A minibinder for pyridoxamine 5'-phosphate oxidase, mutation by mutation

The starting design was a 66-residue minibinder that laid two helices against its target, pyridoxamine 5'-phosphate oxidase from Bacteroidota. All structures and outcomes described here are computed predictions, untested by experiment.

Target sequence: MIGRLSTEQIDGVLENNTIGRIGCTDGKKTYIVPVNYVFDGKSIICHSVAGLKIQMMRKNPAVCFQVDELKSFTNWKSVIVWGEYQELQEERDRYAAMKLFVDRTIKMKISETAIPPEISELRVHPRSPGNIKPIIYRIIITEKTGRFEND

Starting binder sequence: QDEDEEEDEELERSMMYKAFYFYVYIVRYGRDSFSEDEWREFERLMRELYRRMKRRGGDDDDDDFQ

Modelled complex:
């Protein structure tokens, strides 16, 4: 059976996943890349370093976002979001977004925590946030649709 | 006092920024990129933030024993 997801089912797919894809364009080239995200009920919230997708979305904020749950060729859900890129500039907004990512991770980590036995000194860990300041942005959702197949 | 409350809020904000940078680092480089000491610090930080989240997220009497 092929059909459309209800709004509740669309929101469920957005809530239950952590990786989707953003589609953006400069009018000549279309670019699609995976992104780590959190859904807050109204927006898709992401973080990034500077790069081509950020440059493109700053010039053309009309974007789409896609996420799916693929179990088989005949058993899947796919959600498409249409919206507008908005970079978060104010620290209050940035903090609220960071908190969404951290809070979700807290809930997952505490219920599944197992400390790895491996010891490594190969990495220099971050000491200060000043050296890495990620771009935090949202896609303000203007339309969302979903389709599915069950067999 | 107001100064003590502001210092506690600044402490929580600092913990949140550090937790988010750990999170971004894990997403970018993987869980195995952390040393044992880094992992323990991240875990301690997340537990403290969890305790603070529970005190705020429940009803008004989260600390009461019923």
């Amino acid at each position: 059976m092929i059909g459309r997801l209800s709004t509740e089912q669309i929101d469920g797919v957005l809530e239950n996943n952590t990786i989707g894809r953003i589609g953006c364009t400069d009018g000549k080239k279309t670019y699609i890349v995976p992104v780590n995200y959190v859904f807050d009920g109204k927006s898709i919230i992401c973080h990034s370093v500077a790069g081509l997708k950020i440059q493109m979305m700053r010039k053309n904020p009309a974007v789409c976002f896609q996420v799916d749950e693929l179990k088989s060729f005949t058993n899947w859900k796919s959600v498409i979001v249409w919206g507008e890129y908005q970079e978060l500039q104010e620290e209050r907004d940035r903090y609220a977004a960071m908190k969404l990512f951290v809070d979700r991770t807290i809930k997952m980590k505490i219920s599944e925590t197992a400390i790895p036995p491996e010891i490594s000194e190969l990495r220099v860990h971050p000491r200060s946030p000043g050296n890495i300041k990620p771009i935090i942005y949202r896609i303000i959702i203007t339309e969302k649709t979903g389709r599915f197949e069950n067999d | 006092q107001d100064e003590d409350e502001e210092e506690d809020e600044e402490l929580e904000r600092s913990m949140m920024y550090k937790a988010f940078y750990f999170y971004v680092y894990i997403v970018r480089y993987g869980r195995d990129s952390f040393s044992e000491d880094e992992w323990r610090e991240f875990e301690r930080l997340m537990r403290e933030l969890y305790r603070r989240m529970k005190r705020r997220g429940g009803d008004d009497d989260d600390d009461d024993f019923q």

The binder's first helix supplied most of the interface. Its Met16, Tyr17 and Ala19 lay along the target helix bearing Tyr95, Met98 and Val102, while its Phe20 sat among target His47, Met98, Phe101, Pro134 and Ile136. From the binder's second helix, Met46 and Tyr50 met the target around Ile106. Each candidate was made from the best design so far, called the baseline, and compared with it.

Benchmarked against the starting design, Phe42Ala ranked lower for predicted binding. Neither side chain at this second-helix position held a steady target contact, but the binder shifted, and its Arg28 and Met53 left target Val49 and Asp103, respectively. The ring may have supported the binder's own fold.

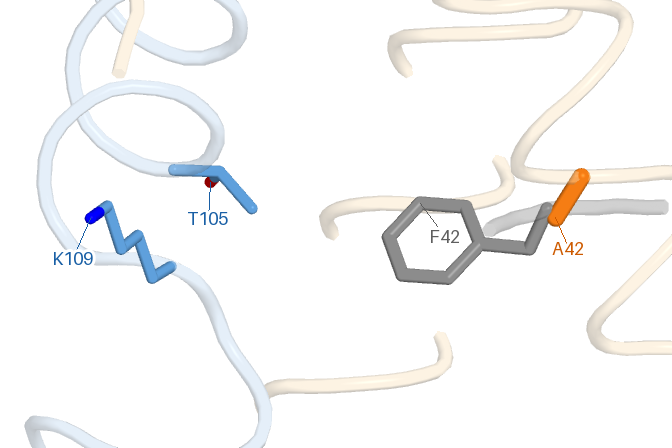
Phe42Ala is shown with the old side chain in gray, the new one in orange, and target Thr105 and Lys109 in blue. Throughout, dashed lines are the polar contacts of just the one model drawn; the text goes by what most predictions agree on, which may be fewer bonds.

Arg40Ile/Tyr50Phe, in the second helix, was predicted to make the design bind worse. Binder Arg40 had made no lasting contact, while Tyr50 had leaned on target Ile106 and Ile110. The candidate could not be placed reliably, so contacts cannot explain the loss.

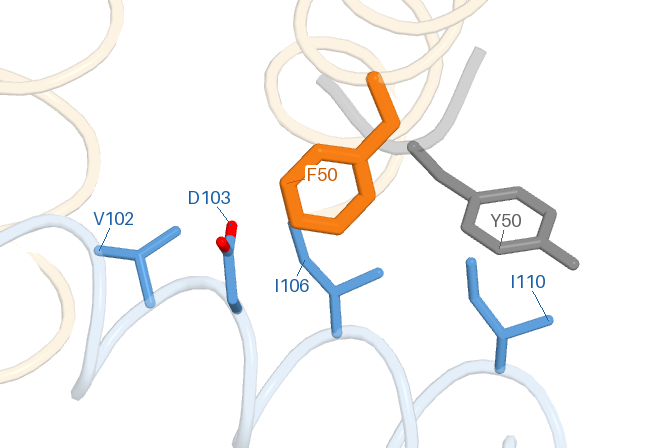
Tyr50Phe, overlaid on the baseline pose, appears with target Val102, Asp103, Ile106 and Ile110.

Ala19Ile/Phe20Met looked like a large step backward in the predictions, and its position on the target was uncertain. A bulky side chain replaced the alanine facing target Val102, and a flexible one replaced the ring in the pocket around target Met98 and Phe101. Crowding, poorer filling or both could have been responsible.

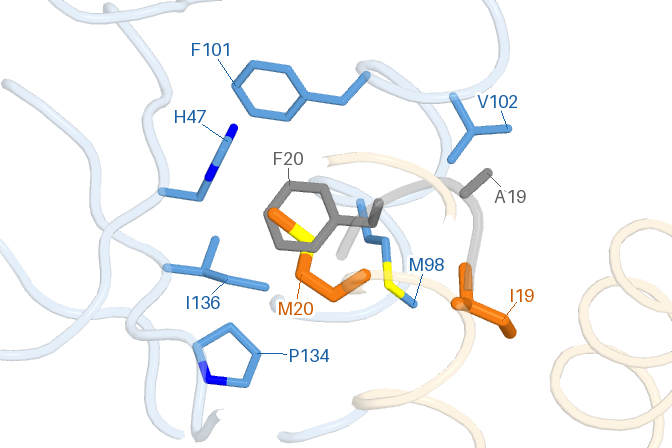
Ala19Ile/Phe20Met is shown among target His47, Met98, Phe101, Val102, Pro134 and Ile136.

Once Tyr23Lys/Glu38Lys was introduced, the design became a weaker predicted binder. In the first helix, Lys23 kept the hydrogen bond to target Asn36 but lost the ring's contacts with target Phe101 and Thr105. In the second, Lys38 gave up a hydrogen bond to target His125. Lysine may suit the nonpolar surface near Phe101 poorly, although either mutation could have done the harm.

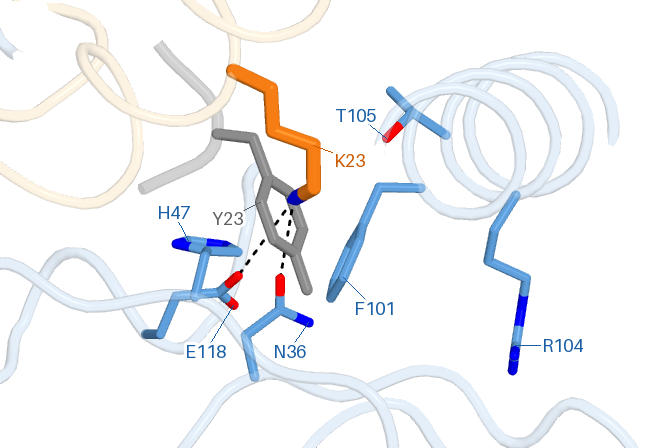
Tyr23Lys is drawn near target Asn36, Phe101, Arg104 and Thr105.

The predicted affinity of Met46Leu came out ahead, making it the new baseline. This second-helix leucine kept methionine's contacts with target Thr105 and Ile106 but no longer reached Val102. The binder also shifted, bringing its Tyr25 against target Arg127. Leucine is less flexible and favors helices, which may have mattered more than reach.

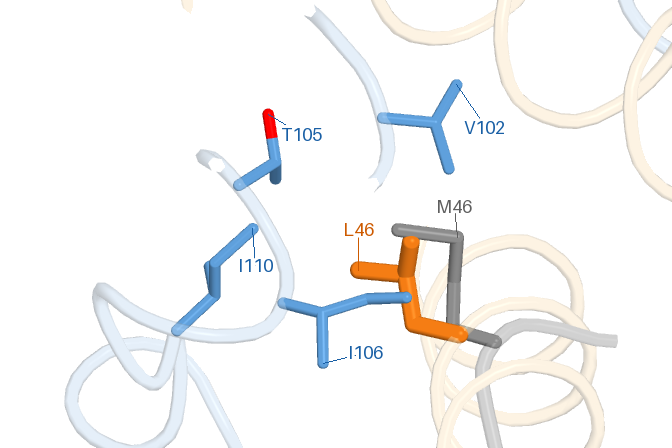
Met46Leu is shown beside target Val102, Thr105, Ile106 and Ile110.

The bottom line on Glu12Gln/Arg56Pro was essentially unchanged predicted binding, so the baseline stayed. First-helix position 12 only grazed target Tyr95 with either side chain. Pro56 removed a positive charge near target Lys99, but any relief from repulsion may have been offset by putting proline in the second helix.

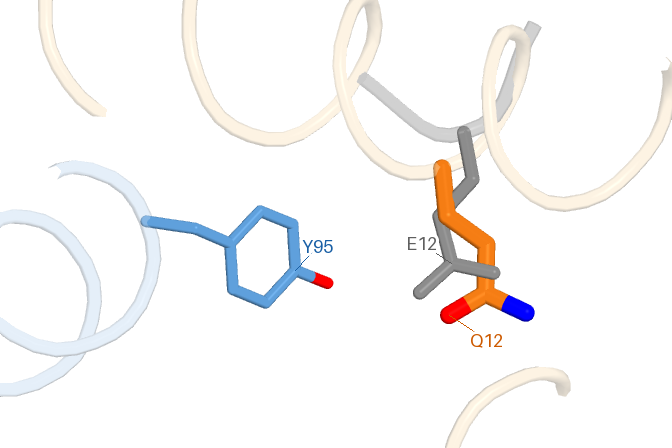
Glu12Gln appears beside target Tyr95, with the old binder overlaid on the new pose.

Against the baseline, Met16Ile/Tyr25Phe ranked about equally for predicted binding and was not kept. Ile16 retained target Tyr95, Lys99 and Val102 and added Met98. Farther along the first helix, Phe25 lost a hydrogen bond to target Arg127 while reaching Pro129 and Ile132. These gains and losses may have cancelled.

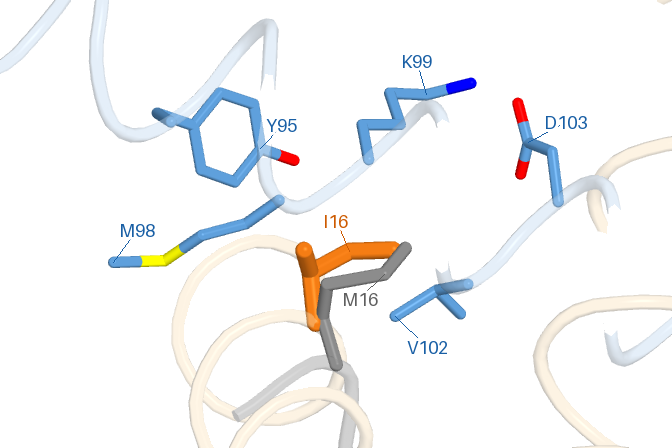
Met16Ile is drawn with target Tyr95, Met98, Lys99, Val102 and Asp103.

Met16Ile/Tyr23Leu was predicted to make the design bind better, and both mutations joined Leu46 in the baseline. Ile16 again added target Met98. Leu23 gave up the baseline's hydrogen bonds to target Asn36 and Arg104 and settled against Phe101, Val102 and Thr105, a plausible home for a nonpolar side chain. The contrast with the previous candidate points toward Leu23, but that candidate also altered position 25, so neither mutation was isolated.

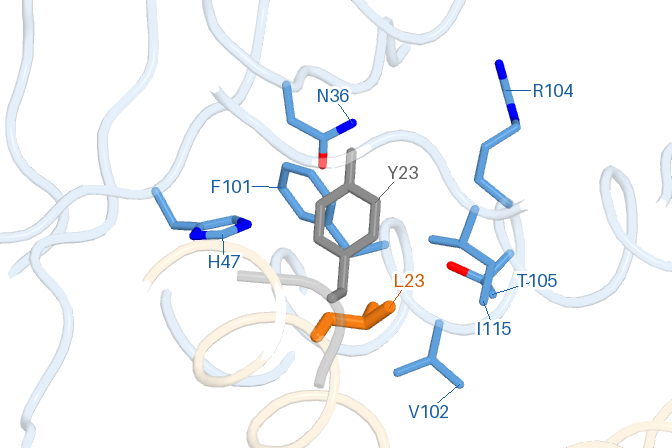
Tyr23Leu is shown near target Asn36, Phe101, Val102, Arg104 and Thr105.

Phe20Val/Asp64Ile looked like a major setback for predicted binding. Val20 retained target Met98 but lost His47, Phe101 and Ile136. In the binder's tail, Ile64 found target Ile106 and Lys109, where aspartate had made no steady contact. An underfilled pocket is the likelier cause, with the new tail contacts unable to compensate.

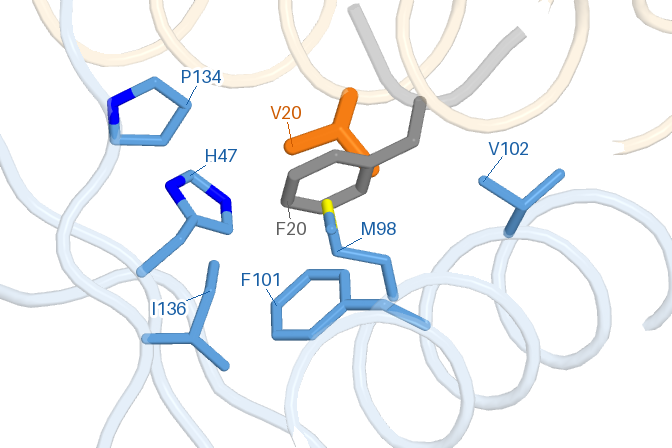
Phe20Val appears among target His47, Met98, Phe101, Pro134 and Ile136.

With Glu12Leu/Arg13Tyr in the first helix, the design became a far weaker predicted binder. Leu12 only brushed target Tyr95. Tyr13 rested on Tyr95, as arginine had, and gained a hydrogen bond to target Glu91, while binder Tyr17 lost both that bond and its Tyr95 contact. The new tyrosine may have displaced its neighbor, a reminder to check what a new bond costs elsewhere.

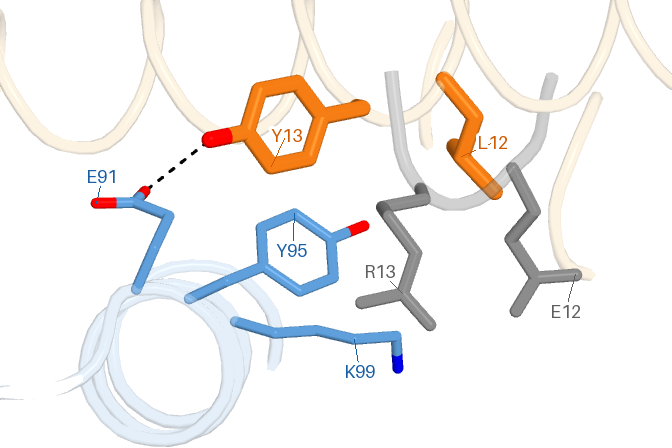
Glu12Leu/Arg13Tyr is drawn with target Glu91, Tyr95 and Lys99.

The computed affinity of Phe20His/Tyr21Asn came out far behind. His20 occupied much the same pocket but lost target Phe101, and Asn21 only skimmed the target loop where tyrosine had lain against Pro134. Both mutations put more polar groups beside largely nonpolar surface, where shedding water probably cost more than the contacts repaid.

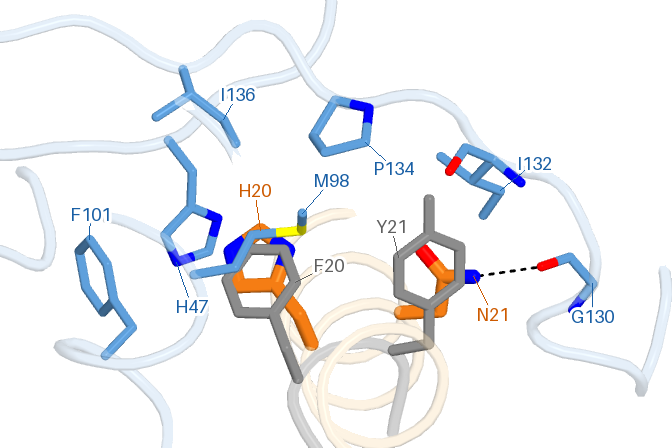
Phe20His/Tyr21Asn is shown with target His47, Met98, Phe101, Ile132, Pro134 and Ile136.

For Tyr17Gln/Tyr25Ile, the upshot was little change in predicted binding, and the baseline stood. Gln17 stayed against target Tyr95 and Met98 without the hydrogen bond to Glu91, while Ile25 let go of target Arg127 and Ile132. Neither tyrosine seemed indispensable here, which also suggests that losing Tyr17's hydrogen bond was not the whole explanation for Glu12Leu/Arg13Tyr.

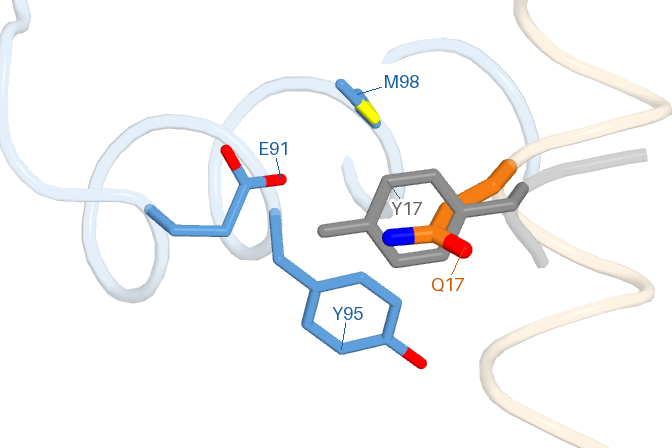
Tyr17Gln appears beside target Glu91, Tyr95 and Met98.

Compared with the baseline, Ile16Val/Asp32Phe ranked lower for predicted binding. Valine, a carbon smaller than isoleucine, no longer reached target Val102. In the binder's connecting loop, Phe32 gained only glancing contact with target Glu121, Leu122 and Arg123. Poorer filling at position 16 is plausible, though the loop mutation may have contributed.

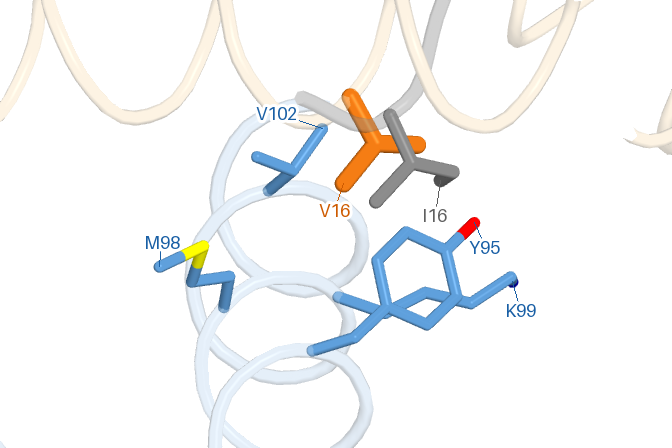
Ile16Val is drawn with target Tyr95, Met98, Lys99 and Val102.

Asp32Leu/Met53Asp was predicted to make the design bind worse. Leu32 scarcely reached target Glu118. In the second helix, Met53 had rested on target Asp103 and Ile106, and Asp53 held neither. A short, negative side chain would be expected to fit poorly beside another acid and a nonpolar residue.

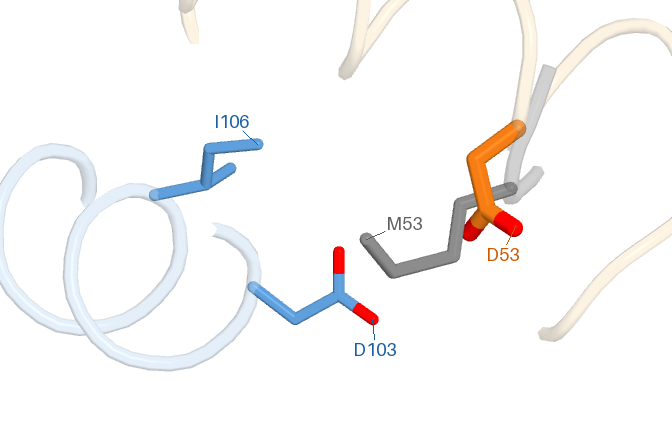
Met53Asp is shown near target Asp103 and Ile106.

Arg31Lys/Phe34Leu, in the connecting loop, looked like a wash in the predictions and was not kept. Lys31 lost arginine's hydrogen bond to the backbone of target Ile115, and Leu34 lost the ring's contact with target Arg127. Those interactions may have been worth little, or were offset as the binder shifted and its Phe22 met target Pro129.

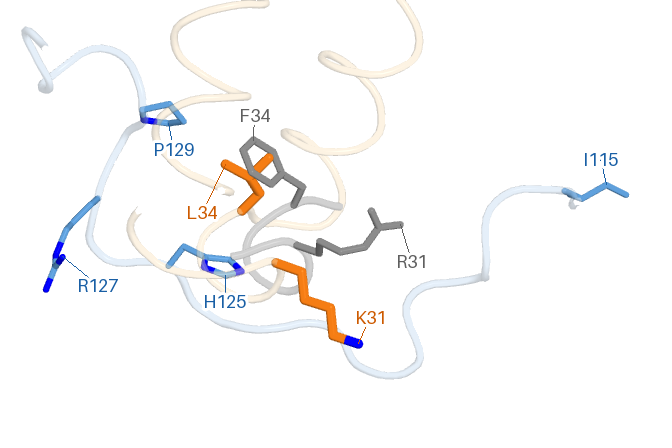
Arg31Lys/Phe34Leu appears with target Ile115, His125, Arg127 and Pro129.

Once Glu38Asp/Leu46Pro was introduced, the design became a much weaker predicted binder. The shorter Asp38 lost the salt bridge that the baseline's glutamate made with target Arg127, and Pro46 kept only a trace of the contact with target Ile106. Proline cannot donate a backbone hydrogen bond, so it may also have distorted the second helix.

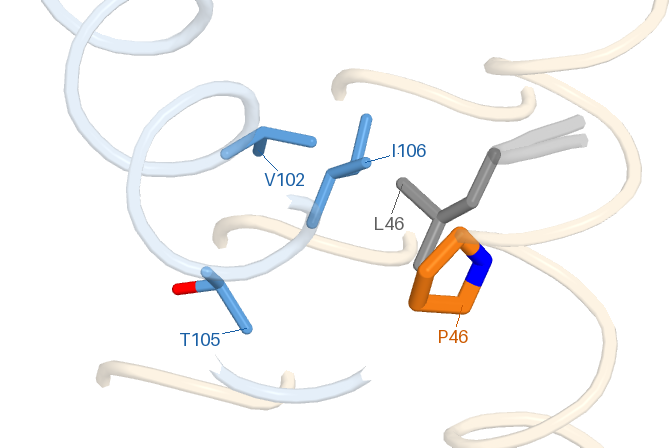
Leu46Pro is drawn beside target Val102, Thr105 and Ile106.

The predicted affinity of Ile26Tyr/Arg28Glu came out ahead, and both first-helix mutations entered the baseline. Tyr26 lightly brushed target Thr113 and Ala114, where isoleucine had made no steady contact. Glu28 stayed against target Val49 but brought its negative charge near target Glu118. These local contacts do not explain the gain. Adjustments elsewhere may have helped, as binder Phe20 reached target Pro134 and binder Phe22 reached target Pro129, although other contacts were lost.

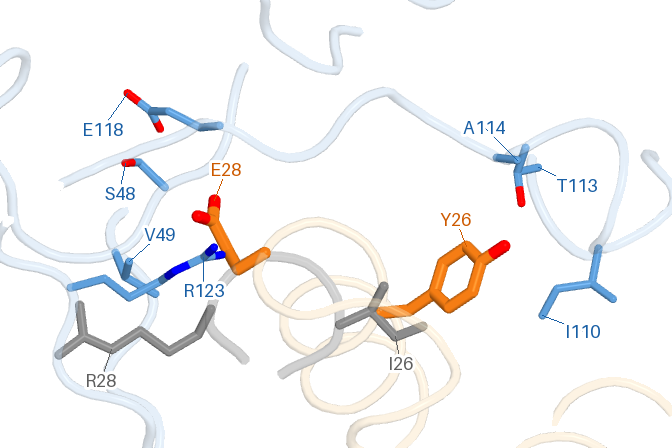
Ile26Tyr/Arg28Glu is shown with target Val49, Thr113, Ala114 and Glu118.

The verdict on Ile16Tyr/Tyr29Val was far poorer predicted binding. Tyr16 gained a hydrogen bond to target Asp103 but lost Met98. At the end of the first helix, Tyr29 had lain against target Arg123, His125 and Pro126 and hydrogen-bonded to the backbone of Val124. Val29 surrendered all of this and merely grazed target Ile132. Releasing that loop, crowding position 16 or both could account for the drop.

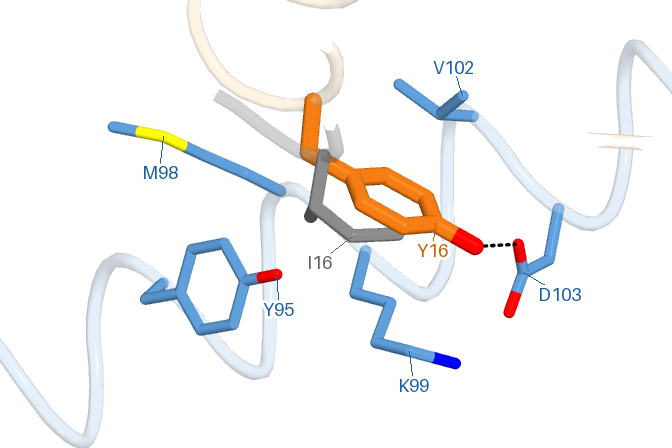
Ile16Tyr appears with target Tyr95, Met98, Lys99, Val102 and Asp103.

The best design overall carried Met16Ile/Tyr23Leu/Ile26Tyr/Arg28Glu/Met46Leu. It ranked far above the starting design for predicted binding, and its interface was modelled with confidence.

Final binder sequence: QDEDEEEDEELERSMIYKAFYFLVYYVEYGRDSFSEDEWREFERLLRELYRRMKRRGGDDDDDDFQ

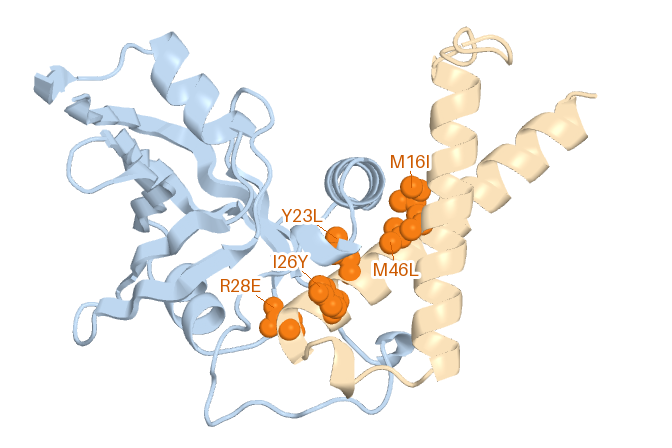
The final complex shows the target in pale blue and the binder in pale orange, with side chains that differ from the start as orange spheres.

Against this target, the predictions favor a largely nonpolar face on the binder's first helix, centered on Phe20 in the pocket formed by target His47, Met98, Phe101, Pro134 and Ile136. Every candidate that replaced this ring fared far worse, though each carried a second mutation. Around it, the favored design had a small Ala19 against target Val102, medium-sized nonpolar side chains at binder positions 16 and 23, and tyrosines at 21 and 29 against the target loop from Arg123 to Pro134. Binder Tyr26 and Glu28 were favored as a pair, for unclear reasons.

On the second helix, the predictions favor leucine at 46, the only gain traced to a single mutation, along with keeping Phe42 and leaving Tyr50 and Met53 against target Ile106. Binder positions 17, 25, 31 and 34 tolerated the paired substitutions tried, even when hydrogen bonds were lost. With the caution that most mutations came in pairs, the predictions argue against smaller or more polar residues at 20, valine or tyrosine at 16, tyrosine at 13, valine at 29, lysine at 23, aspartate at 53 and proline at 46. On the whole, they favor a close nonpolar fit over additional hydrogen bonds.